The surface that the binder covered on its target, a spore coat protein from Bacillota, was made largely of loops, with short stretches of helix and strand alongside. It was rich in acidic residues and glycines, with hydrophobic and basic side chains scattered among them. The binder was a helical minibinder of 81 residues. All structures and binding outcomes here were computed by a model, not measured.

Target sequence: MNQKIVNMIEAYQEDKDFFGAIKNEDINKVEKELAIKIPEQYRDFILKYGSGGICGVDIEGVEGELGSSMLQATKRYRELGLANEYIVVYDLGEYVLCMDTSDTEEDSKVYSWERTSKKPELRYDSFDDFLEDYFQEAIDNY

Starting binder sequence: SLEEAIKKALKEVLLEAKKEGKIDELYGMDPEEMKKVLEEALKENKGYKEVKEEFGEESEEFLNKLATEMIIKMLIRFVKN

This is the structural model for those sequences.
């Protein structure tokens, strides 16, 4: 996770903004259930924070023994037409931010997808780029 | 956003429960019961009803599922060990 994201979290996080750190085995269970591999930058976020965000941003993730919000959102949007290689990382209602898990590179890209759309649209070159931009915008509007 | 509107409505539901002195009773429920109580309270919330009216009838199932997932996420973080 890049240092700018860490600095934003330290400056702006409030109680219960994040679930908290989780174990690798909790992530491994989600990967097995979805038959995908979570991209490394997103996996690093989940390990440290579980799920959540600052200033109203609410990133999907894994919540230990309680389950996985990312798993549930991904299943729901697959039923609505999202291709099986994508995982949902942020659900805004009108659209979702998602990542292509068939990309084996360390910094998998982030896309937006609307239910009426045939395919996701590229938005960010990496999870950290996405997270930095969304956190910064949330801070600016806070 | 739709997410922001639902989140605001849910905060209002929790604030009302606190004003009525029911927050400890709510947190004492098992998670499934707590979820059902919050879902029902959200349906009666004025802000949430307005979102449903603007969103349209044929998309109501989608809105309800989104709201339920947001309730689950909130409960996970607000229920302390």
């Amino acid at each position: 996770m890049n240092q700018k994201i860490v600095n934003m979290i330290e400056a702006y996080q409030e109680d219960k903004d994040f679930f908290g750190a989780i174990k690798n085995e909790d992530i491994n269970k989600v990967e097995k259930e979805l038959a995908i591999k979570i991209p490394e930058q997103y996996r690093d976020f989940i390990l440290k924070y579980g799920s959540g965000g600052i200033c109203g941003v609410d990133i999907e993730g894994v919540e230990g023994e309680l389950g996985s919000s990312m798993l549930q959102a991904t299943k729901r949007y697959r039923e609505l037409g999202l291709a099986n290689e994508y995982i949902v990382v942020y659900d805004l209602g009108e659209y979702v931010l998602c990542m292509d898990t068939s990309d084996t590179e360390e910094d998998s890209k982030v896309y937006s997808w609307e239910r009426t759309s045939k395919k996701p649209e590229l938005r960010y070159d990496s999870f950290d780029d996405f997270l930095e931009d969304y956190f910064q915008e949330a801070i600016d509007n806070y | 956003s739709l997410e922001e509107a639902i989140k605001k409505a849910l905060k209002e539901v929790l604030l009302e429960a606190k004003k009525e002195g029911k927050i400890d009773e709510l947190y004492g429920m098992d998670p499934e019961e707590m979820k059902k109580v919050l879902e029902e309270a959200l349906k009666e919330n004025k802000g949430y009803k307005e979102v449903k009216e603007e969103f349209g009838e044929e998309s109501e199932e989608f809105l309800n599922k989104l709201a339920t997932e947001m309730i689950i996420k909130m409960l996970i973080r607000f229920v302390k060990n």

The starting design met the target mainly through its first and fifth helices. Each trial changed the binder and was compared with the baseline, the best design up to that point.

## Trial 1: Ser1Tyr

The binder's N-terminal Ser1 only grazed target Leu92 and Glu94. Once Ser1Tyr was introduced, the predicted interaction weakened sharply, and the change was dropped. The model could no longer place the binder reliably. A bulky ring may not have fitted there, though serine's faint contacts did little to explain so large a loss.

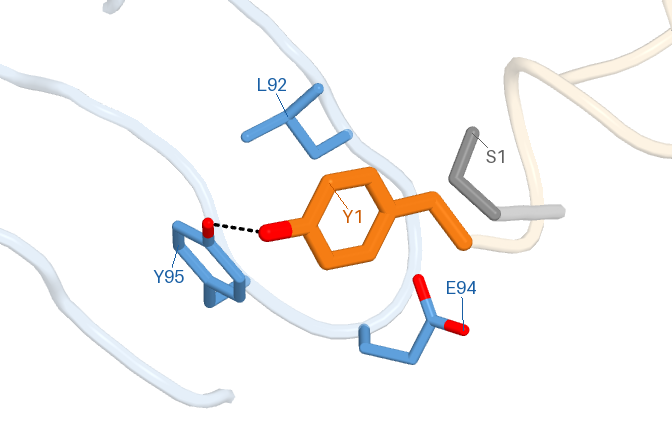
Ser1Tyr beside target Leu92, Glu94 and Tyr95, with the old side chain in gray, the new one in orange and target residues in blue. Each close-up shows one of several predicted models, with close polar atoms joined by dashes; a bond that most other predictions lack is treated as absent in the text.

## Trial 2: Glu4Leu/Phe62Leu

Binder Glu4, in helix 1, had no lasting contact with the target, while Phe62, in helix 5, lay against target Tyr77, Leu80, Gly93 and Arg115. With Glu4Leu/Phe62Leu, predicted affinity improved, and this design became the baseline.

The binder shifted. Leu4 met target Tyr142, and Leu62 made no consistent contact. Binder Lys11 and Arg77 gained hydrogen bonds to the backbone of target Asp15 and Lys16, respectively. Binder Leu2 let go of target Gly93 and Glu94, and binder Glu3 was no longer near the like charge of target Asp58. The new placement may have suited the acidic surface better, but neither change could be credited alone.

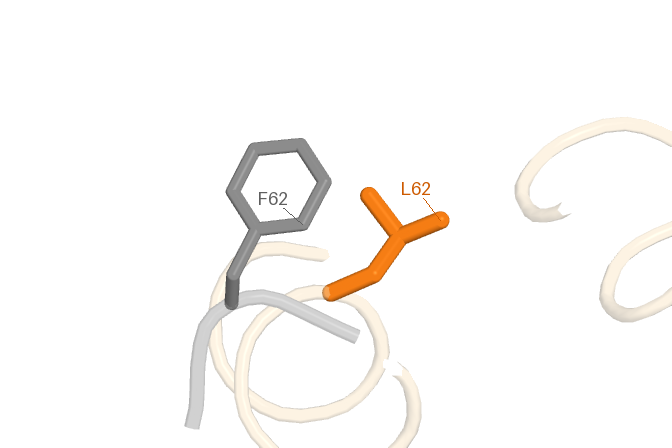
Phe62Leu, with the old binder laid onto the new pose and no target residue near enough to draw.

## Trial 3: Glu69Ser/Phe78Leu

In helix 5, Glu69 rested against target Arg76 and formed a salt bridge with it, while Phe78 touched target Lys16. Glu69Ser/Phe78Leu appeared highly detrimental to predicted binding and was discarded. No dependable pose emerged. Both replacements were smaller and may have left those long basic side chains unsupported, but their effects could not be separated.

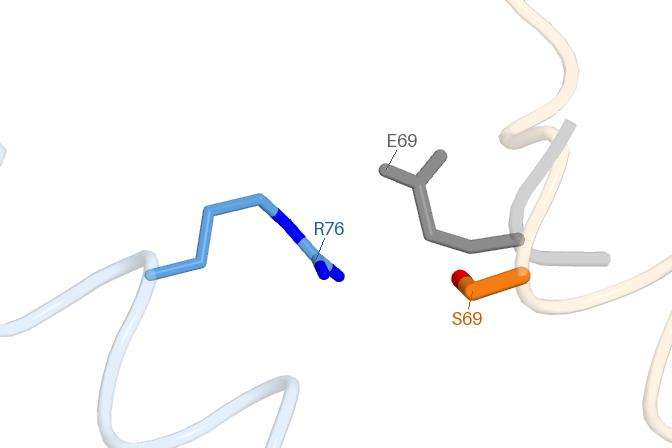
Glu69Ser beside target Arg76.

## Trial 4: Glu69Gln

This change removed the charge from binder Glu69, the partner of target Arg76, while preserving its shape. According to the model, Glu69Gln likely had little effect on binding, so the baseline stood. Gln69 still lay along Arg76 without the salt bridge, suggesting that fit mattered more here than charge.

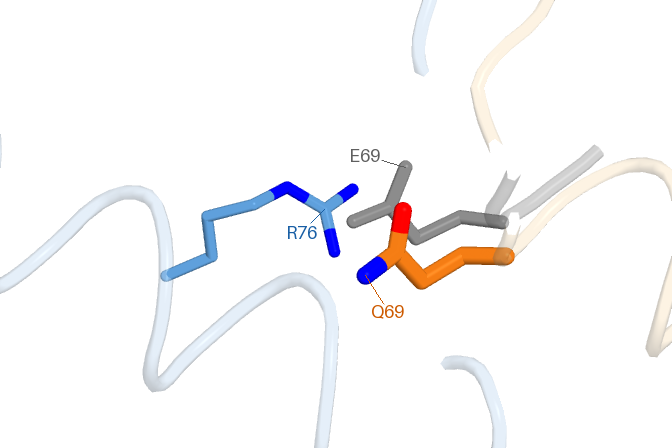
Glu69Gln next to target Arg76.

## Trial 5: Ile76Met

Binder Ile76, in helix 5, sat against target Phe19, Glu63 and Leu66. Tighter binding was computed for Ile76Met, and it was carried forward. Met76 touched the same residues, while binder Lys73 gained a hydrogen bond to the backbone of target Asp58 and binder Arg77 reached target Phe19. Flexible, unbranched methionine probably let the helix settle more closely on this partly hydrophobic patch.

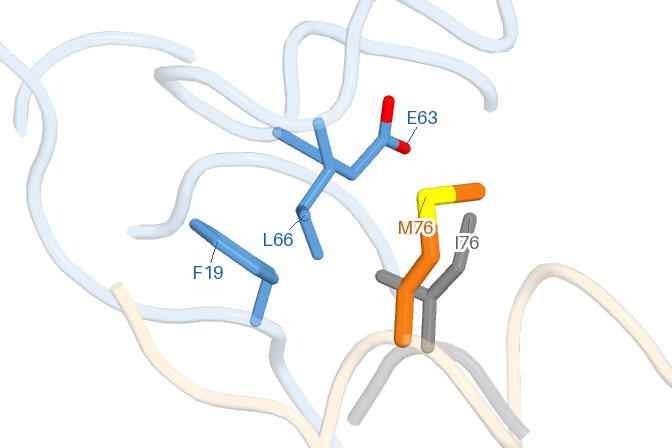
Ile76Met among target Phe19, Glu63 and Leu66.

## Trial 6: Lys11Arg/Phe78Leu

Binder Lys11 formed salt bridges with target Glu14 and Asp17 and a hydrogen bond to the backbone of Asp15. Like binder Phe78, it also touched target Lys16. Once Lys11Arg/Phe78Leu was introduced, the modelled interaction became much weaker, and the pair was dropped. The binder's placement turned uncertain. Phe78Leu was shared with trial 3, which made loss of the ring a suspect, although arginine's broader head could also have disturbed this loop.

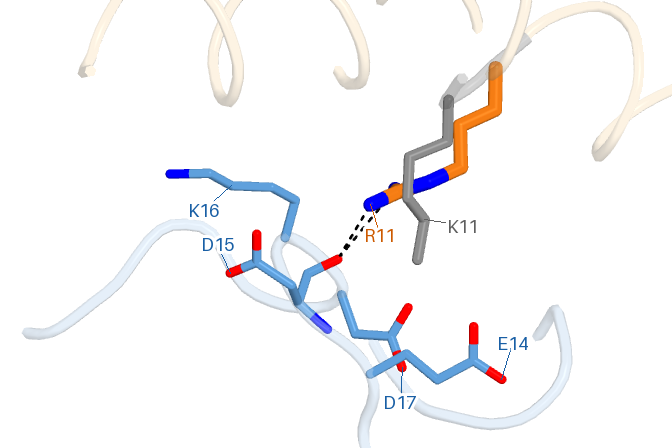
Lys11Arg at the target loop of Glu14, Asp15, Lys16 and Asp17.

## Trial 7: Glu69Ile

Here a hydrophobic residue replaced binder Glu69, which was paired with target Arg76. Predicted affinity worsened greatly with Glu69Ile, and glutamate stayed. Ile69 hardly reached Arg76, and binder Lys73 lost its contact with target Glu60 and its hydrogen bond to the Asp58 backbone. Since neutral glutamine had been tolerated, the likely problem was isoleucine's shorter, branched, nonpolar side chain.

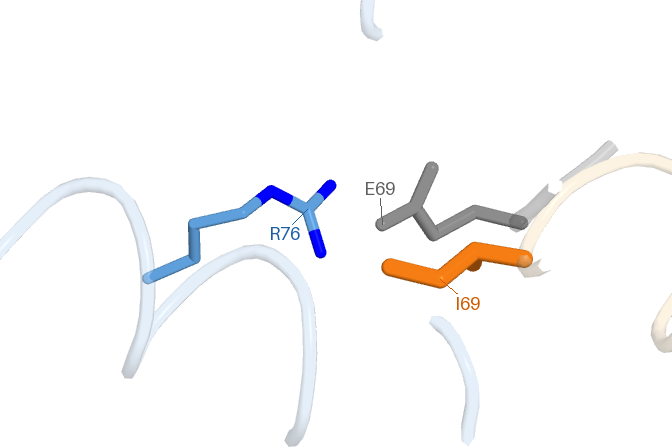
Glu69Ile facing target Arg76.

## Trial 8: Glu3His/Leu10Ala

Neither Glu3 nor Leu10, both in helix 1, touched the target consistently in the baseline. Glu3His/Leu10Ala appeared strongly beneficial to predicted binding and became the new baseline.

His3 lay against target Leu92, while Ala10 stayed out of contact. Binder Leu4 now reached target Cys55 and Gly56, and binder Lys7 leaned on target Asp17, although binder Lys73 lost its hydrogen bond to the target's Asp58 backbone. Removing a negative charge near an acidic surface and trimming a leucine may both have helped helix 1 seat itself. Neither change was tested alone.

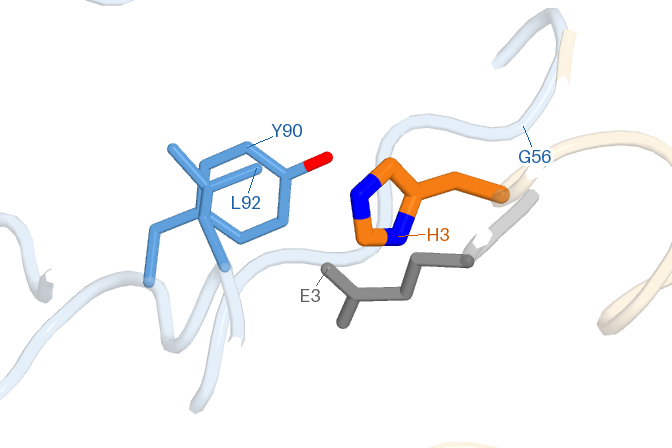
Glu3His near target Gly56, Tyr90 and Leu92, with the old binder laid onto the new pose.

## Trial 9: Val79Leu

Binder Val79, near the end of helix 5, touched target Leu66. By the model's account, Val79Leu likely made little difference to binding, and it was not kept. Leu79 held the same contact. Binder Lys80 met target Gly20 but lost a hydrogen bond to the Phe19 backbone, and binder Tyr27 lost one to the backbone of target Leu66. Either aliphatic side chain seemed adequate here.

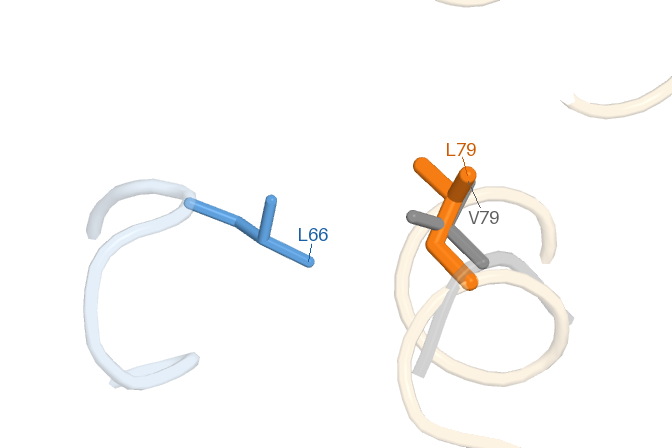
Val79Leu beside target Leu66.

## Trial 10: Met70Leu

Binder Met70, in helix 5, rested on target Asp58. Essentially unaltered binding was computed for Met70Leu, so methionine remained. Leu70 also touched Asp58. Binder Lys73 regained its hydrogen bond to that residue's backbone, while binder Met74 lost touch with target Lys16. The similarly sized leucine apparently filled the same role.

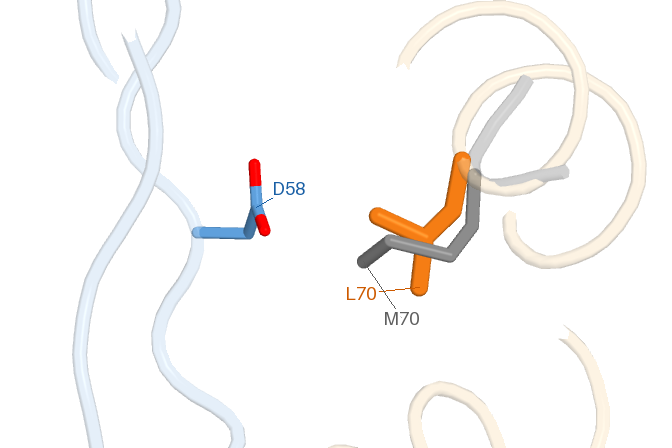
Met70Leu beside target Asp58.

## Trial 11: Lys46Glu/Glu69Gln

Lys46, in helix 4, had no regular target contact. Glu69 was bridged to target Arg76 and now also lay near the like charge of target Asp91. Once Lys46Glu/Glu69Gln was introduced, the predicted interaction persisted about unaltered, and the baseline was retained. Glu46 stayed off the interface, Gln69 kept touching Arg76, and binder Lys65 was no longer close to that arginine. Relief from like charges may have offset the lost salt bridge.

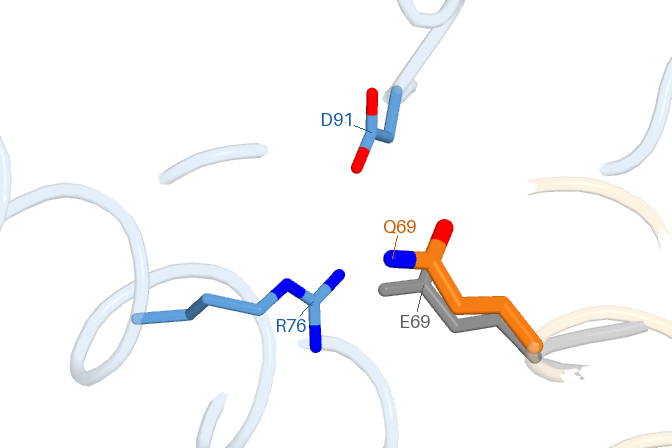
Glu69Gln with target Arg76 and Asp91.

## Trial 12: Glu69Arg/Met70Tyr

These helix 5 neighbours touched target Arg76 and Asp58, respectively. With Glu69Arg/Met70Tyr, predicted affinity fell steeply, and both changes were discarded. The model found no convincing arrangement of the complex. Arg69 might have repelled target Arg76, or Tyr70 might have crowded Asp58.

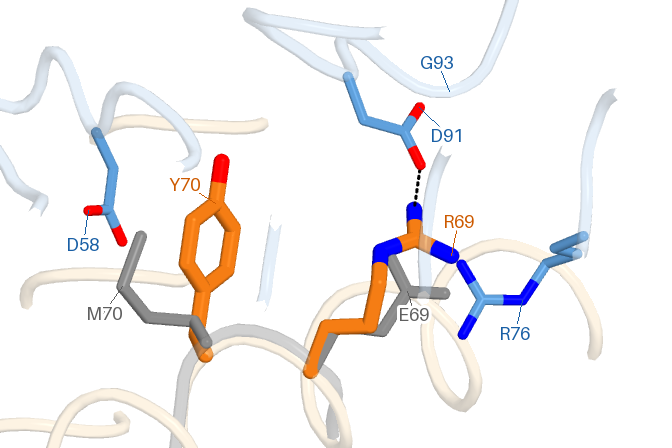
Glu69Arg/Met70Tyr with target Asp58, Arg76, Asp91 and Gly93.

## Trial 13: Lys52Leu/Glu69Gln

Lys52, in helix 4, made no persistent target contact, whereas Glu69 paired with target Arg76. Lys52Leu/Glu69Gln appeared inconsequential for predicted binding and was not adopted. Leu52 stayed clear of the target, which probably explained its tolerance. Gln69 remained against Arg76, and binder Lys73 recovered its hydrogen bond to the backbone of target Asp58.

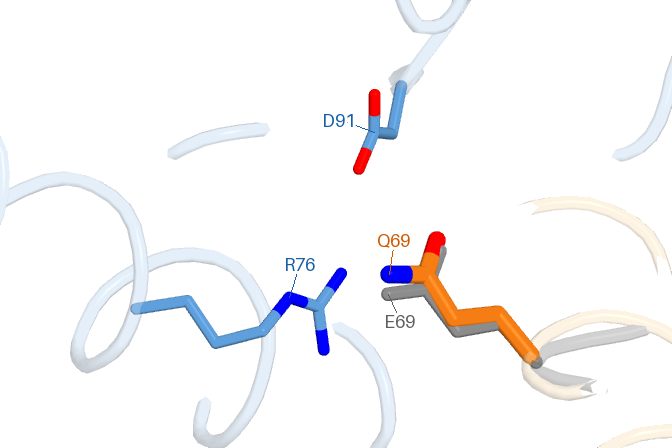
Glu69Gln near target Arg76 and Asp91.

## Trial 14: Tyr48Phe/Lys65Glu

Tyr48, in helix 4, had no stable target contact. Lys65, in helix 5, formed a salt bridge with target Asp91 and a hydrogen bond with target Tyr77, despite lying near Arg76. The model indicated that Tyr48Phe/Lys65Glu likely diminished binding greatly, and the pair was dropped.

Phe48 stayed out of contact. Glu65 touched target Arg76 but kept neither of lysine's bonds, making it the likelier cause. Helix 1 also rearranged: binder His3 gained target Tyr90, but Leu4 lost target Cys55 and Tyr142, and Lys7 no longer leaned on target Asp17.

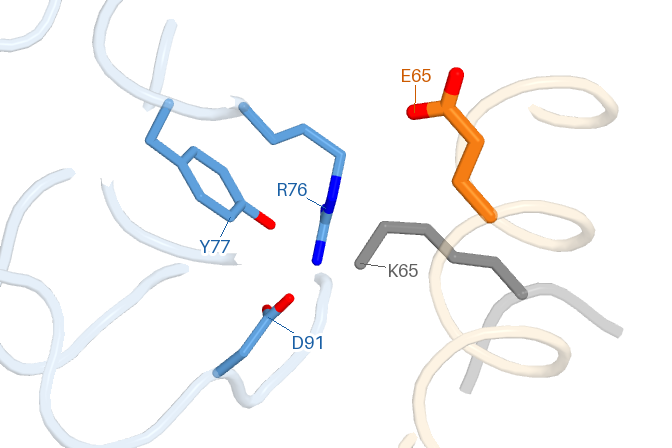
Lys65Glu among target Arg76, Tyr77 and Asp91.

## Trial 15: Lys65Glu/Val79Leu

Binder Lys65 bonded to target Asp91 and Tyr77, and binder Val79 touched target Leu66. Weaker binding was computed for Lys65Glu/Val79Leu, leaving the baseline in place. Glu65 again only rested against target Arg76, Leu79 scarcely touched target Leu66, and binder Leu4 and Lys7 lost the same contacts as before. Val79Leu alone had been neutral, which pointed to the charge reversal.

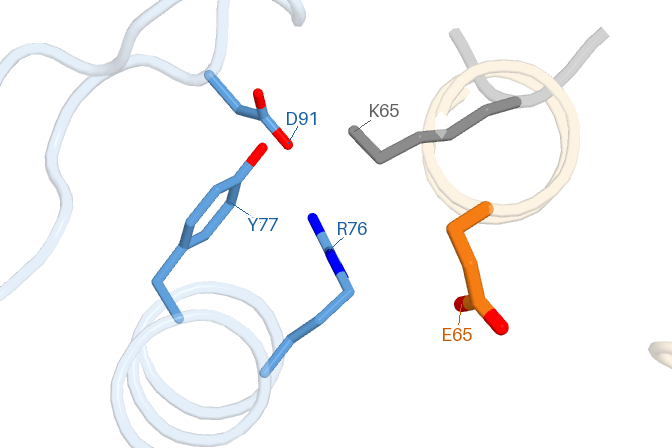
Lys65Glu with target Arg76, Tyr77 and Asp91.

## Trial 16: Met34Arg/Glu69Gln

Met34, in helix 3, did not regularly touch the target, and Glu69 lay near target Arg76 and Asp91. Once Met34Arg/Glu69Gln was introduced, the modelled interaction stayed about the same, and neither change was kept. Arg34 made no lasting contact. Gln69 touched Arg76 and formed a hydrogen bond with Asp91, perhaps only making up for the missing salt bridge.

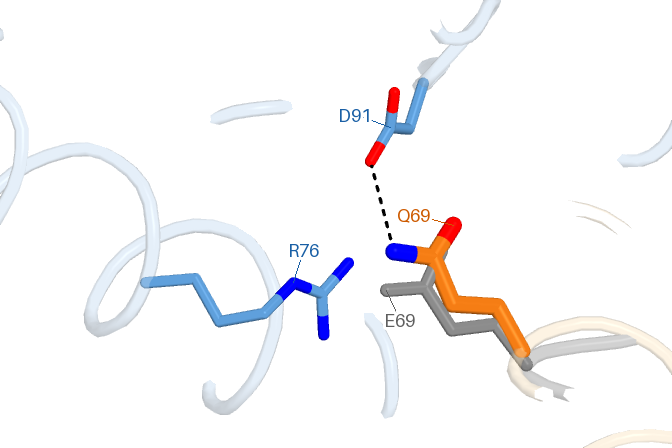
Glu69Gln alongside target Arg76 and Asp91.

## Trial 17: Leu62Phe/Arg77Gly

Binder Leu62 by now touched target Gly93. Binder Arg77 lay against target Lys16, Phe18 and Phe19, hydrogen-bonded to the backbone of Lys16 and Asp17, and formed a salt bridge with Asp58. Predicted affinity worsened drastically with Leu62Phe/Arg77Gly, and the pair was dropped. No reliable pose remained. Glycine could supply none of arginine's interactions and tends to destabilize helices, so it was the likelier cause, though the restored phenylalanine may have contributed.

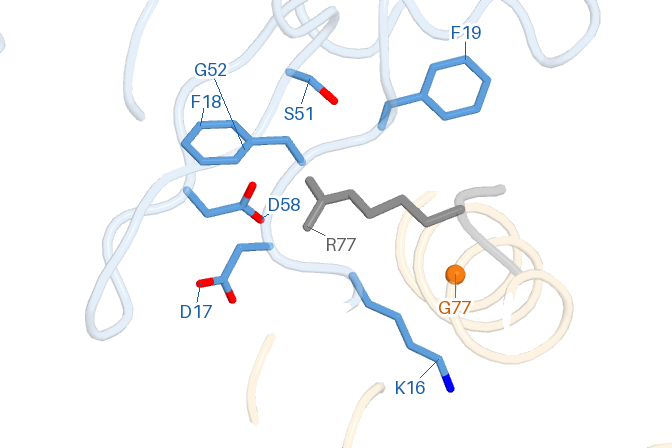
Arg77Gly with target Lys16, Asp17, Phe18, Phe19 and Asp58.

## Trial 18: Lys65Glu

Binder Lys65, the partner of target Asp91 and Tyr77, was now changed alone. Lys65Glu appeared severely detrimental to predicted binding, and lysine stayed. Glu65 touched target Arg76 without forming a salt bridge, and binder Leu4 again lost target Cys55 and Tyr142. The reversal was thus enough to cause a large loss, probably by turning attraction to Asp91 into repulsion. The contacts did not explain the milder loss in trial 15.

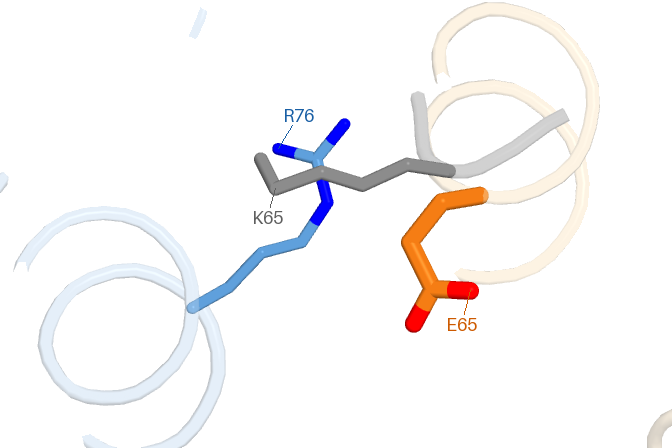
Lys65Glu near target Arg76, with the old binder laid onto the new pose.

## Trial 19: Glu69Gln

Binder Glu69, bridged to target Arg76 and close to Asp91, was changed alone on this later baseline. From what the model said, Glu69Gln likely had no real effect on binding, and it was not adopted. Gln69 stayed against Arg76, and binder Lys11 gained contact with target Lys16. The negative charge again seemed dispensable.

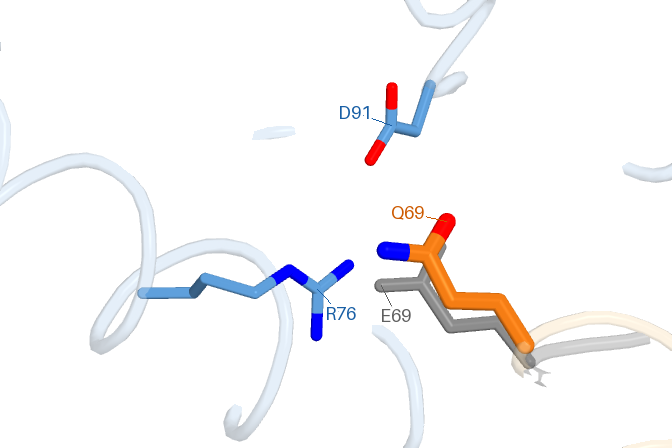
Glu69Gln beside target Arg76 and Asp91.

## The final design and what the target favored

The best design came from trial 8 and carried Glu3His/Glu4Leu/Leu10Ala/Phe62Leu/Ile76Met. It was predicted to bind far better than the start, with a confidently modelled interface.

Final binder sequence: SLHLAIKKAAKEVLLEAKKEGKIDELYGMDPEEMKKVLEEALKENKGYKEVKEEFGEESEELLNKLATEMIIKMLMRFVKN

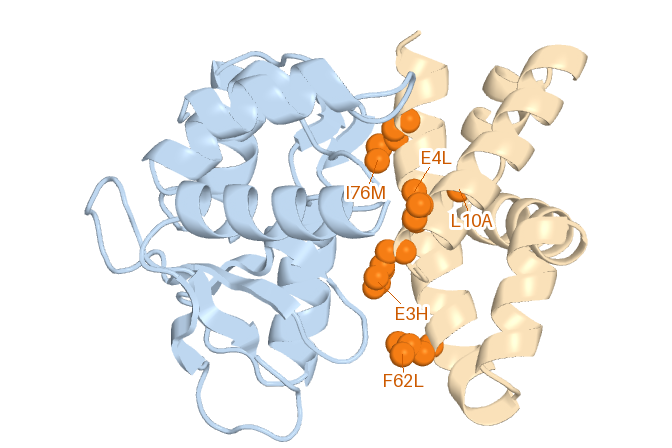
The final complex, with the target in pale blue, the binder in pale orange and side chains that differ from the start as orange spheres.

The predictions favored basic binder residues facing the target's acidic groups: Lys65 at Asp91, Lys73 at Asp58 and Glu60, Lys7 at Asp17 and Asp58, and Arg77 at Asp58 and the loop from Lys16 to Phe19. Of these, only Lys65 was tested alone.

They also favored a flexible methionine at binder position 76, against target Phe19 and Leu66, and a long polar glutamate or glutamine at position 69, along target Arg76. In helix 1, the preferred design had uncharged residues in place of glutamates, with His3 on target Leu92 and Leu4 on target Cys55, Gly56 and Tyr142, although both arrived alongside other changes. Leucine was tolerated at binder positions 70 and 79, and changes at 34, 46 and 52, off the interface, brought no evident benefit.

The clearest things to avoid were glutamate at binder position 65, isoleucine at 69 and tyrosine at 1. On the weaker evidence of paired changes, the predictions also argued against removing binder Arg77 or Phe78, and against combining arginine at 69 with tyrosine at 70.